User: A phenylalanine sits on a loop of my target, a DUF3368 domain-containing protein from a Planctomycetota bacterium, touching a 92-residue minibinder.

Target: MTVRPDRADPDIAADPSLHVGEIAALSLARATPNHLLVIDDFSGRTAAQRLGLRFIGTAGTVIRARKAGVIPKAAPILDALAANGFRLSVDIRRALLGVVGES

Starting binder: KKRRYILFFFNFDDDDKDSPSLVPLSDDFGDDDEDFENLNNNKMLPEMLEIYQKLKKKGLGVAVVKIEIDDDDDEPVVTVTVSKAALKALKQ

Folding the sequences together gives this model.
């Protein structure tokens, strides 16, 4: 694991609607070939779409990995995310597991 | 060799009203979208969770975790990008 300082793309940093963390994430994604940005906040997603970046939500990464057979079950990952501060309502959990055929 | 990258954005500066939510995007349910080939690594999600826990414990504010995926290598390469202030805190 390598730790590095952030950088800000000047064009992205000029957007007054973006928080500094969003600027850092979008700047890194724009500078990275063959990227997929995982981002869950509305303002960040809106900017990613405007910039033509590839993005998905955290729940989407779990669902896609489960459908591809990359992980054996989605439920343990969703529960671990919820235990670590991600909001996961009972109804959303049920819907997500239903999509991949898990109880 | 084809290298692909997944970038996770984490905001740990939660000020009591905005925890990240696992509400899916409408497009998240596609089955055969080549644009999401980056998700074809069986170590990506467990590695992300381990890193998330470490960063949360350190209280670093905002982090962007870049996971490099190589078709020929099962071990993902991880780079974490943090603010300059958070980087100094990590060295203490």
């Amino acid at each position: 694991m390598t730790v590095r300082p952030d950088r800000a793309d000047p064009d992205i940093a000029a957007d007054p609607s973006l928080h500094v963390g969003e600027i850092a994430a979008l700047s890194l994604a724009r500078a990275t070939p063959n990227h997929l940005l995982v981002i869950d906040d509305f303002s960040g997603r809106t900017a990613a779409q405007r910039l033509g970046l590839r993005f998905i939500g955290t729940a989407g990464t779990v669902i896609r990995a489960r459908k591809a057979g990359v992980i054996p079950k989605a439920a343990p990952i969703l529960d671990a995310l919820a235990a670590n501060g991600f909001r996961l309502s009972v109804d959303i959990r049920r819907a997500l597991l239903g999509v991949v055929g898990e109880s | 060799k084809k290298r692909r990258y997944i970038l996770f954005f984490f905001n740990f500066d939660d000020d009591d009203k905005d925890s990240p939510s696992l509400v899916p995007l409408s497009d998240d349910f596609g089955d055969d979208d080549e644009d999401f080939e980056n998700l074809n690594n069986n170590k990506m999600l467990p590695e992300m969770l381990e890193i998330y826990q470490k960063l949360k414990k350190k209280g670093l504010g905002v982090a962007v975790v870049k996971i490099e995926i190589d078709d020929d290598d099962d071990e993902p390469v991880v780079t974490v990008t943090v603010s300059k202030a958070a980087l100094k805190a990590l060295k203490q």

How is the interface arranged?

Model: That is target Phe86, against binder Pro20, Leu22 and Tyr52. Binder strands 1 and 3 pair with target strands, while its loops and helices cover nearby surfaces. Every structure and binding effect here is a computed estimate, not a measurement.

User: What's the verdict on I6V+L25A+K84P?

Model: Unfavorable: weaker predicted binding. Binder loop residue Leu25 rests against target Arg45, Phe55 and Ile56, whereas alanine only grazes that area. Pro84 loses lysine's contact with target Pro5, and Val6 stays peripheral. Lost packing may be responsible.

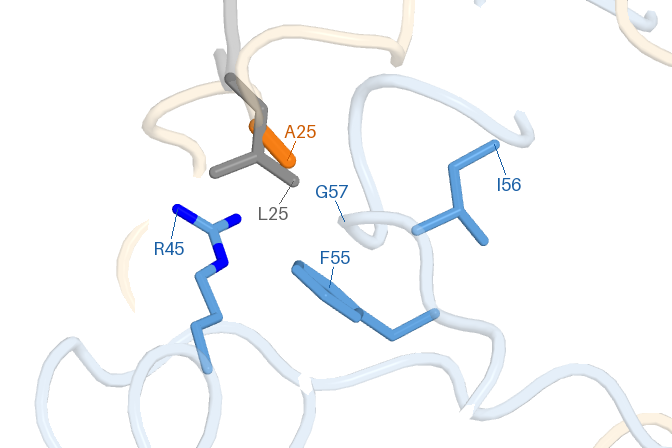
L25A near target Arg45, Phe55 and Ile56, with the old side chain gray, the new orange and target residues blue. Dashes in these pictures mark polar contacts in a single prediction; only those that persist from model to model count as bonds in the text.

User: Where does L7V+S21D+L39K land relative to the starting design?

Model: Far below it, with no reliable complex predicted. Leu7 on binder strand 1 normally nestles against target Leu28, Ala29, His35 and Leu37, and binder Leu39 meets target Leu36, Thr61 and Arg64. Shortening one leucine and charging the other could both hurt.

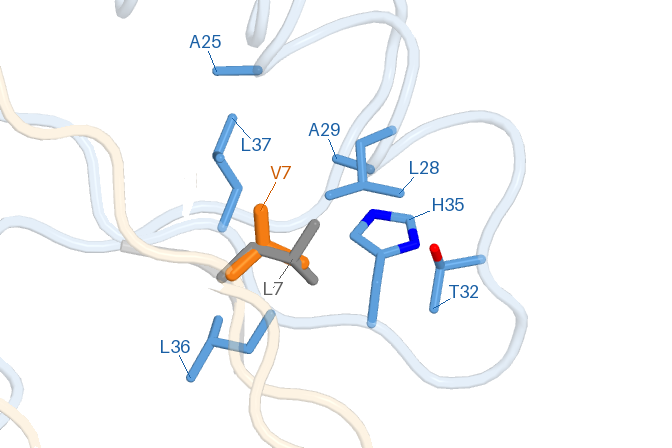
L7V near target Leu28, Ala29, His35 and Leu37.

User: Consider I6V+Q53K. Does it raise, lower or preserve binding?

Model: It raises predicted binding, and this becomes the working design. Lys53 on binder helix 2 lies against target Asn84, which glutamine only brushed. Val6, like isoleucine, hardly reaches target Leu36 and Val38. Other contacts disappear, so the gain has no clear explanation.

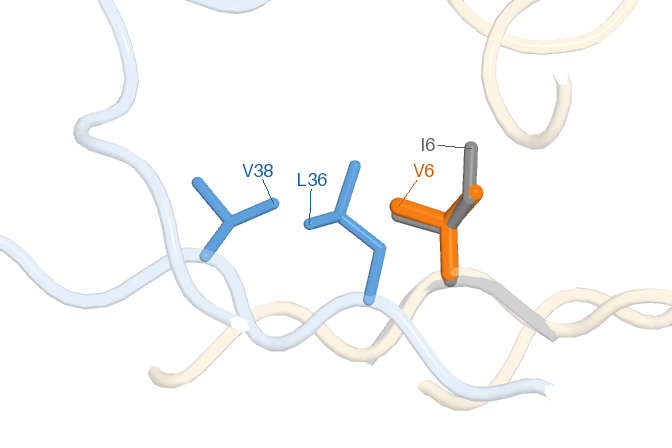
I6V near target Leu36 and Val38.

User: How is N42L+L45T+V78F judged?

Model: Very unfavorably: the prediction finds no dependable placement. Binder Leu45, on helix 2, had covered target Thr61, Val62, Ile71 and Ile77, a largely greasy patch that polar threonine may suit poorly. Phe78 also adds bulk where the binder pairs with target Thr2.

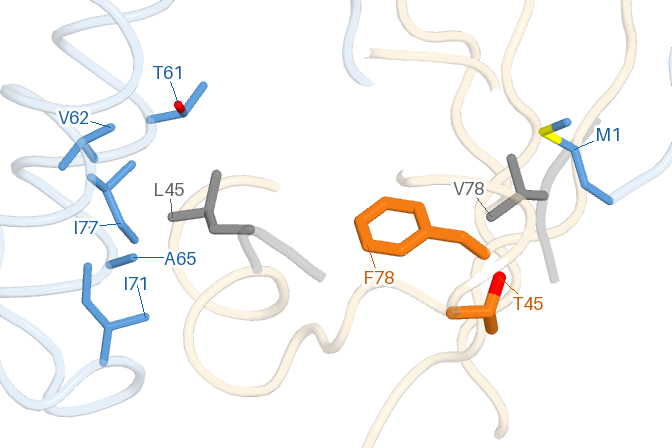
L45T+V78F overlaid on the earlier pose, near target Met1, Val62, Ile71 and Ile77.

User: Where does L7I+F36E stand against the working design?

Model: Far below it, without a convincing modelled complex. Isoleucine branches closer to the backbone than binder Leu7, perhaps fitting less well. Glutamate puts a charge on binder helix 1, where Phe36 lay against target Leu36, Ile56 and Arg64. Either could be responsible.

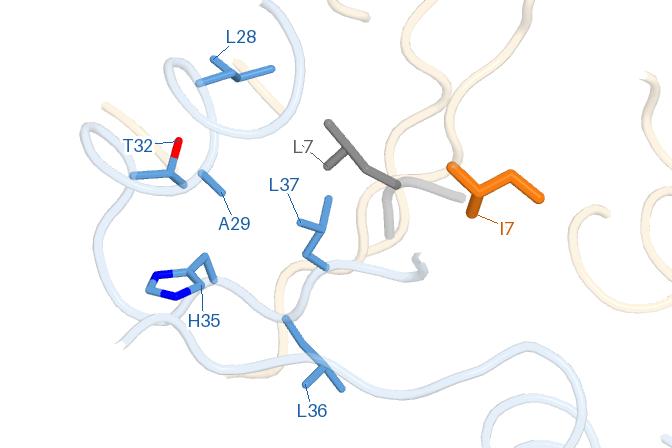
L7I near target Leu28, Ala29 and Leu37.

User: Take F9Y+V80I. Does binding rise, fall or hold?

Model: It is predicted to fall. Binder Tyr9 keeps phenylalanine's contacts with target Gly21, Glu22, Ala25 and Ile39, and Ile80 keeps valine's with target Met1, Thr2 and Arg4. These unchanged contacts don't explain the drop.

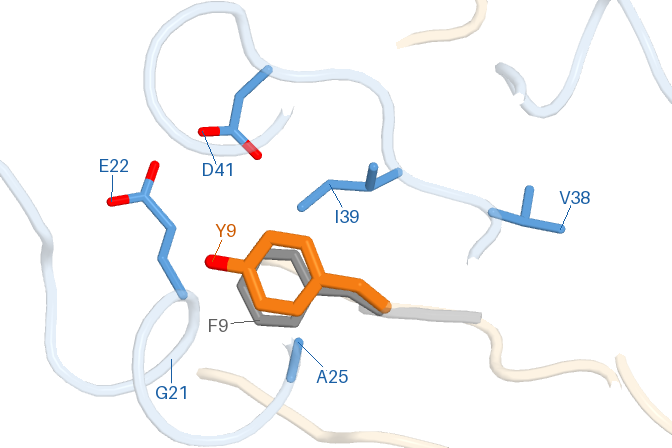
F9Y near target Gly21, Glu22, Ala25 and Ile39.

User: What's the call on V23W+L49Y+V82Q?

Model: Much weaker expected binding, with no trustworthy pose. Binder Val23 only skimmed target Ile92, Leu49 sat against target Ala80 and Leu81, and Val82 paired with target Arg4 and Asp6. All three grow, so crowding is plausible.

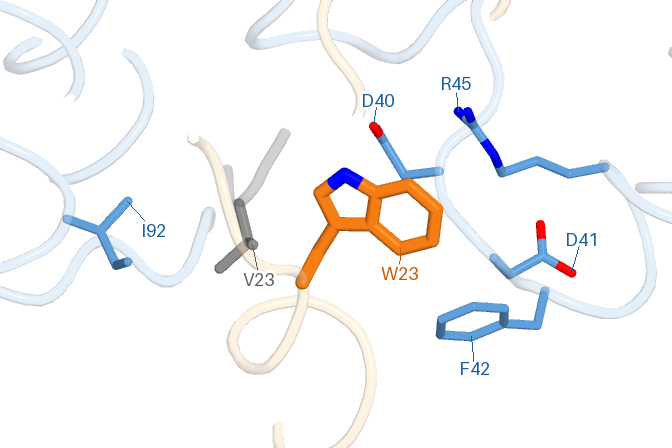
V23W overlaid on the earlier pose, near target Phe42, Arg45 and Ile92.

User: Where does Y5I+D14Q+T81Y land?

Model: Above the working design in the prediction, so all three mutations carry forward. Tyr81 on binder strand 3 extends threonine's contact with target Asp6 to Arg4 and Leu28. Binder Ile5 adds target His35 but loses backbone pairing with Asn34, and Gln14 makes no lasting contact. The ring's broader coverage may help.

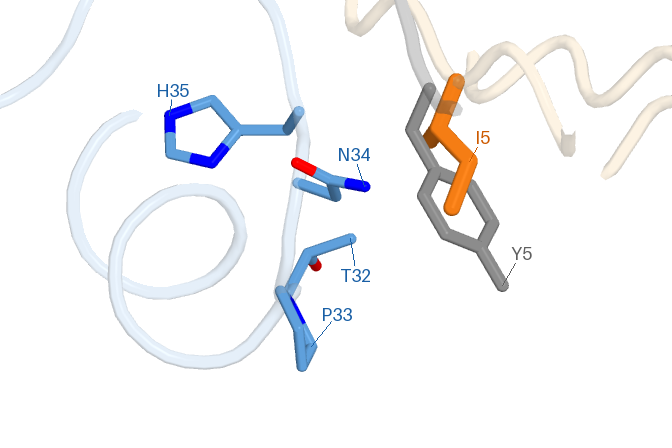
Y5I near target Thr32, Asn34 and His35.

User: Consider D18Q+N42L. What happens to binding?

Model: Predicted binding drops sharply. Binder loop residue 42, formerly grazing target Val70, now meets Thr61 and Ala65, while Gln18 loses a faint contact with target Arg87. Binder Ile5 and Leu7 leave target His35, and Phe36 leaves target Ile56, suggesting the new packing disturbs the fit elsewhere.

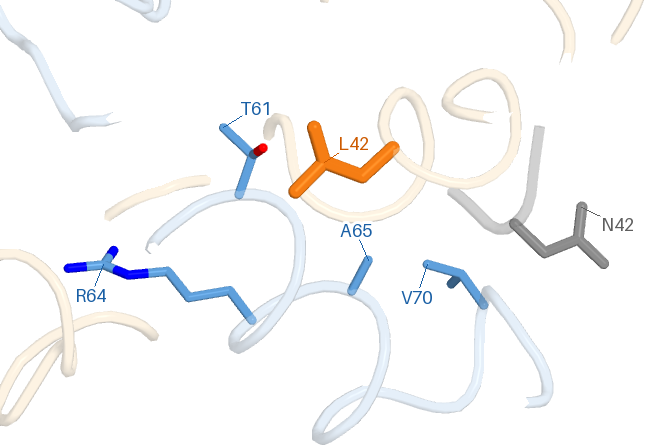
N42L near target Thr61, Ala65 and Val70, with the old binder overlaid on the new pose.

User: What's the verdict on F9R+L25W+N41V?

Model: Strongly unfavorable in the prediction. Binder Arg9 adds a salt bridge to target Asp41, Trp25 adds target Phe42, and Val41 reaches target Thr61 and Ala65. However, binder Gly30 and Asn38 lose hydrogen bonds to target Arg64 and Asn34, respectively. The new contacts may come at the expense of the overall fit.

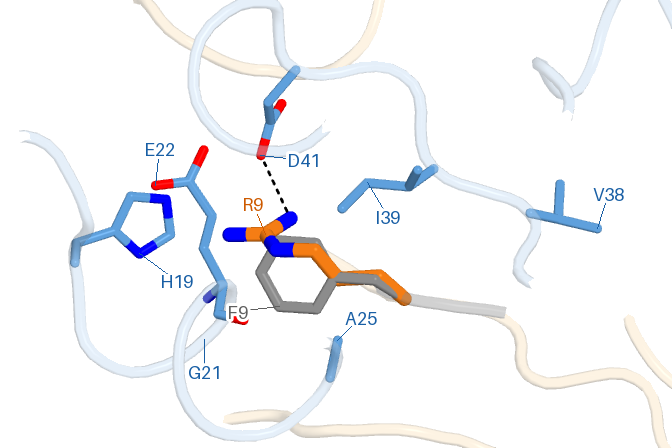
F9R near target Glu22, Ile39 and Asp41.

User: How does F8L+N38P compare?

Model: On par in predicted binding, and it isn't kept. Binder Leu8 touches target Val38 as phenylalanine did. Pro38 on helix 1 still meets target Leu36 but cannot donate asparagine's hydrogen bond to the target Asn34 backbone, so that bond seems dispensable.

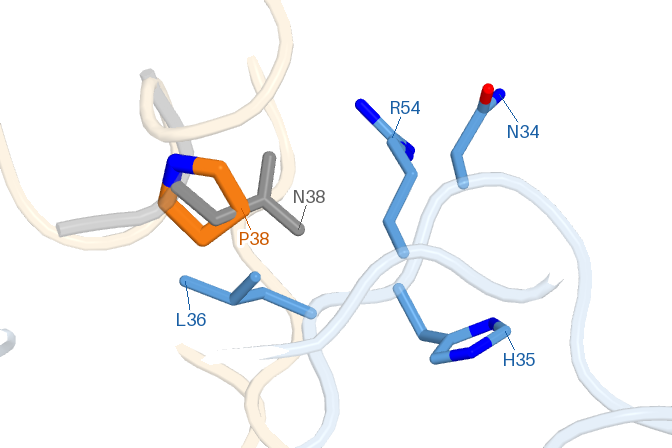
N38P near target Asn34 and Leu36.

User: Does D13R+S21Q+Y52F raise, lower or preserve binding?

Model: It raises predicted binding and becomes the working design. Binder loop residue Arg13 packs against and hydrogen-bonds to target His19, where aspartate had no stable partner. Gln21 stays on target Arg87, while Phe52 gives up target Asn84 but retains Phe86, which binder Phe12 now joins. The added loop contacts may contribute, though no mutation is isolated.

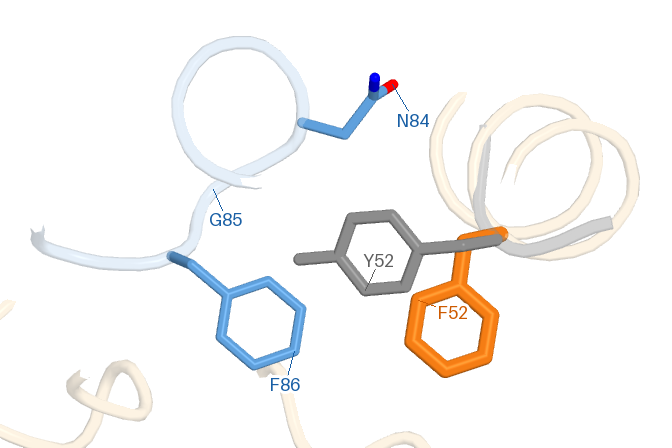
Y52F near target Asn84, Gly85 and Phe86.

User: How does L7M+L45V+V78T fare?

Model: Very unfavorably, with no credible complex predicted. Flexible methionine replaces binder Leu7, valine shortens the side chain against target Thr61 and Val62, and threonine adds polarity beside target Met1. Each variant so far replacing Leu7 loses its pose, suggesting a need for leucine's shape, but each carries other mutations too.

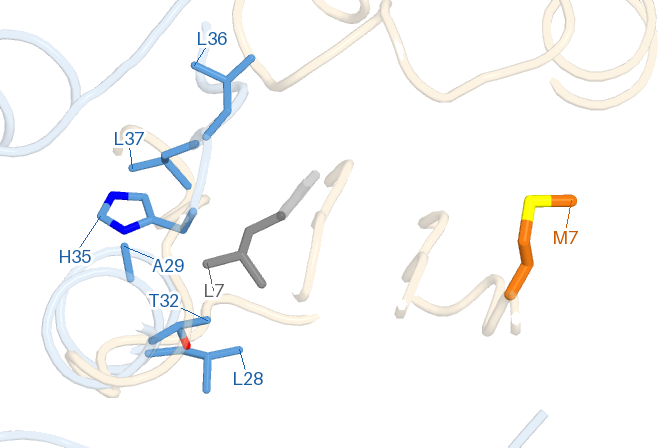
L7M overlaid on the earlier pose, near target Leu28, His35 and Leu37.

User: Where does F29L+K54F+V80I land?

Model: About level in the prediction, so the working design stays. Binder loop residue Leu29 retains target Ile63 and adds a backbone hydrogen bond to Lys67. Phe54 newly reaches target Met1, and Ile80 preserves valine's contacts. V80I appears tolerable here, which points tentatively to F9Y for that earlier round's drop.

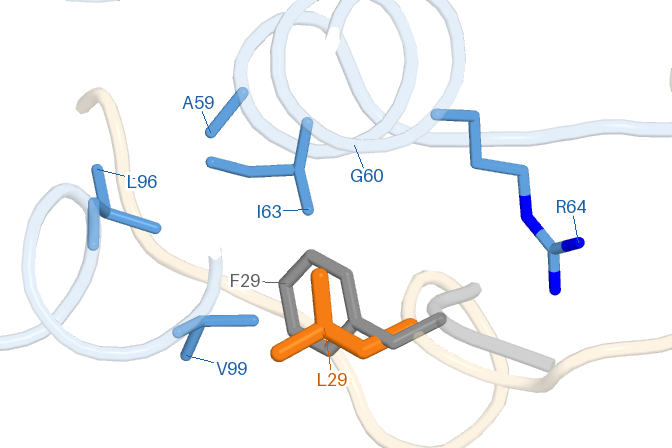
F29L near target Ile63 and Arg64.

User: Consider F8L+V82A+L87V. Which way does binding go?

Model: Expected binding holds, and the mutations are left behind. Binder Leu8 still meets target Val38. Ala82 keeps its bonds to target Arg4 and Asp6, presumably because they use only the backbone. Val87 on binder helix 3 retains target Val3 and trades Pro5 for Arg4.

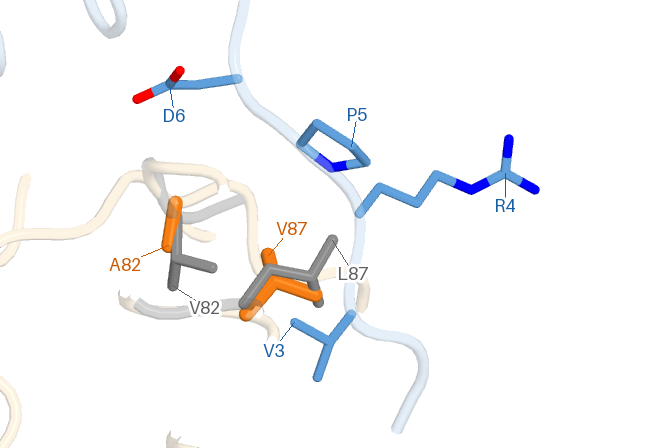
V82A+L87V near target Val3, Arg4, Pro5 and Asp6.

User: What's the verdict on F8L+P24N?

Model: Much weaker predicted binding. Binder Pro24 rested on target Leu96, but asparagine finds no steady partner, and neighboring Leu25 leaves target Arg45. Leu8 keeps target Val38 and appeared in two neutral rounds, so P24N is the likelier cause, perhaps by loosening the loop.

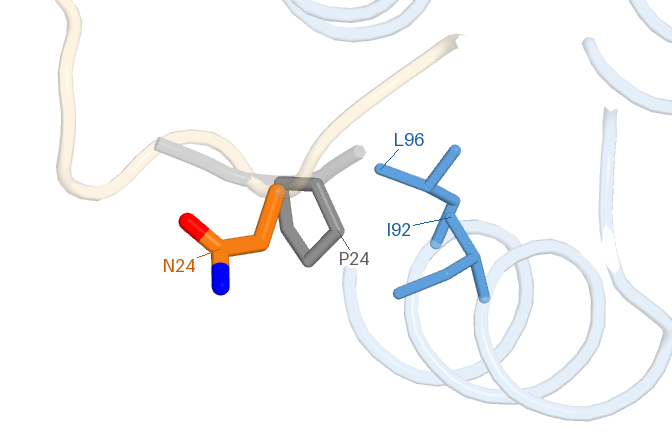
P24N near target Ile92 and Leu96.

User: Where does D35Y+F36L+K56D stand?

Model: Far below the working design, with no reliable modelled pose. Tyrosine cannot make binder Asp35's salt bridge to target Arg54, and leucine offers target Leu36, Ile56 and Arg64 less surface than phenylalanine. Binder Lys56 was marginal, so the helix 1 mutations seem likelier causes.

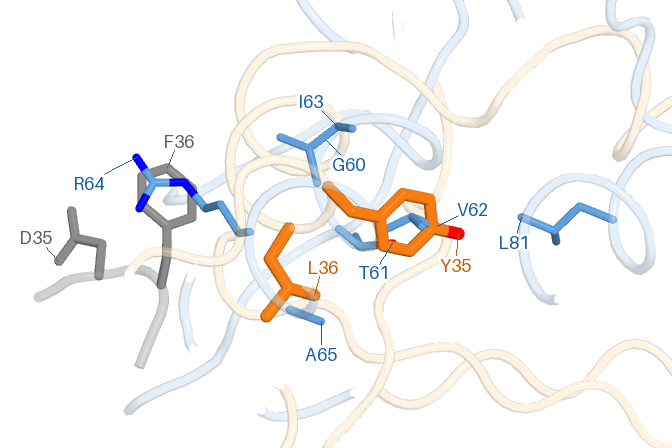
D35Y+F36L overlaid on the earlier pose, near target Gly60, Thr61 and Arg64.

User: Take L22W+V64W+V80Y. Does binding rise, fall or hold?

Model: It is predicted to fall steeply, leaving no convincing complex. Binder Leu22 sat among target Thr58, Ala59, Leu81, Phe86 and Leu88. Binder Val64 met target Ala24, Ala25 and Leu28, and Val80 met target Met1. Large rings probably overfill at least one of these spaces.

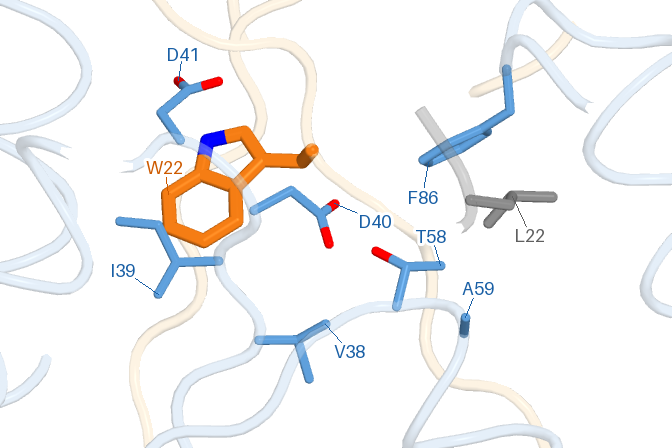
L22W overlaid on the earlier pose, near target Thr58, Ala59 and Phe86.

User: Which design is best overall?

Model: The one carrying Y5I+I6V+D13R+D14Q+S21Q+Y52F+Q53K+T81Y. It is predicted to bind far better than the start, with a confidently modelled interface.

Final binder: KKRRIVLFFFNFRQDDKDSPQLVPLSDDFGDDDEDFENLNNNKMLPEMLEIFKKLKKKGLGVAVVKIEIDDDDDEPVVTVYVSKAALKALKQ

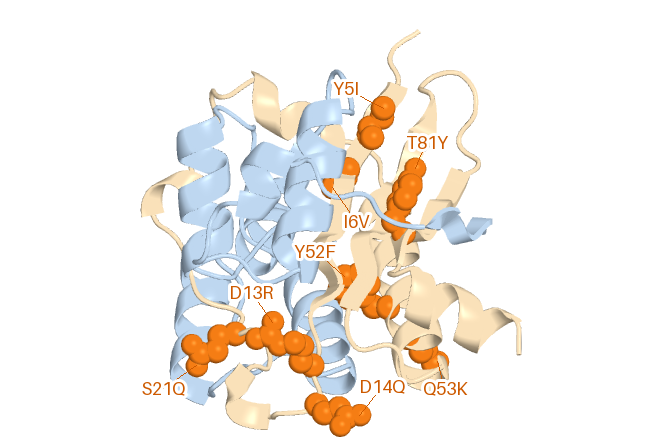
The final complex, with the target pale blue, the binder pale orange and side chains differing from the start as orange spheres.

User: What does this target want from a binder?

Model: The predictions favor backbone pairing with target Thr2, Arg4, Asp6, Leu36, Val38 and Arg87, supported by well-fitted hydrophobic side chains. On the binder, that means Leu7 against target Leu28 and Leu37, Phe9 over target Gly21 and Ala25, Leu22 and Phe52 beside target Phe86, and Pro24 on target Leu96. Binder Phe36, Leu39, Leu45 and Leu49 supply greasy helix surfaces.

Around these, the favored design has Arg13 at target His19, Asp35 at target Arg54 and Tyr81 across target Arg4 and Leu28. Binder positions 8, 29 and 38 appear more forgiving.

The predictions argue against charges on the hydrophobic patches, large rings at binder positions 22, 49 or 64, and hydrophobic replacements for Asn41 or Asn42. Because the mutations come in groups, these individual preferences remain inferences.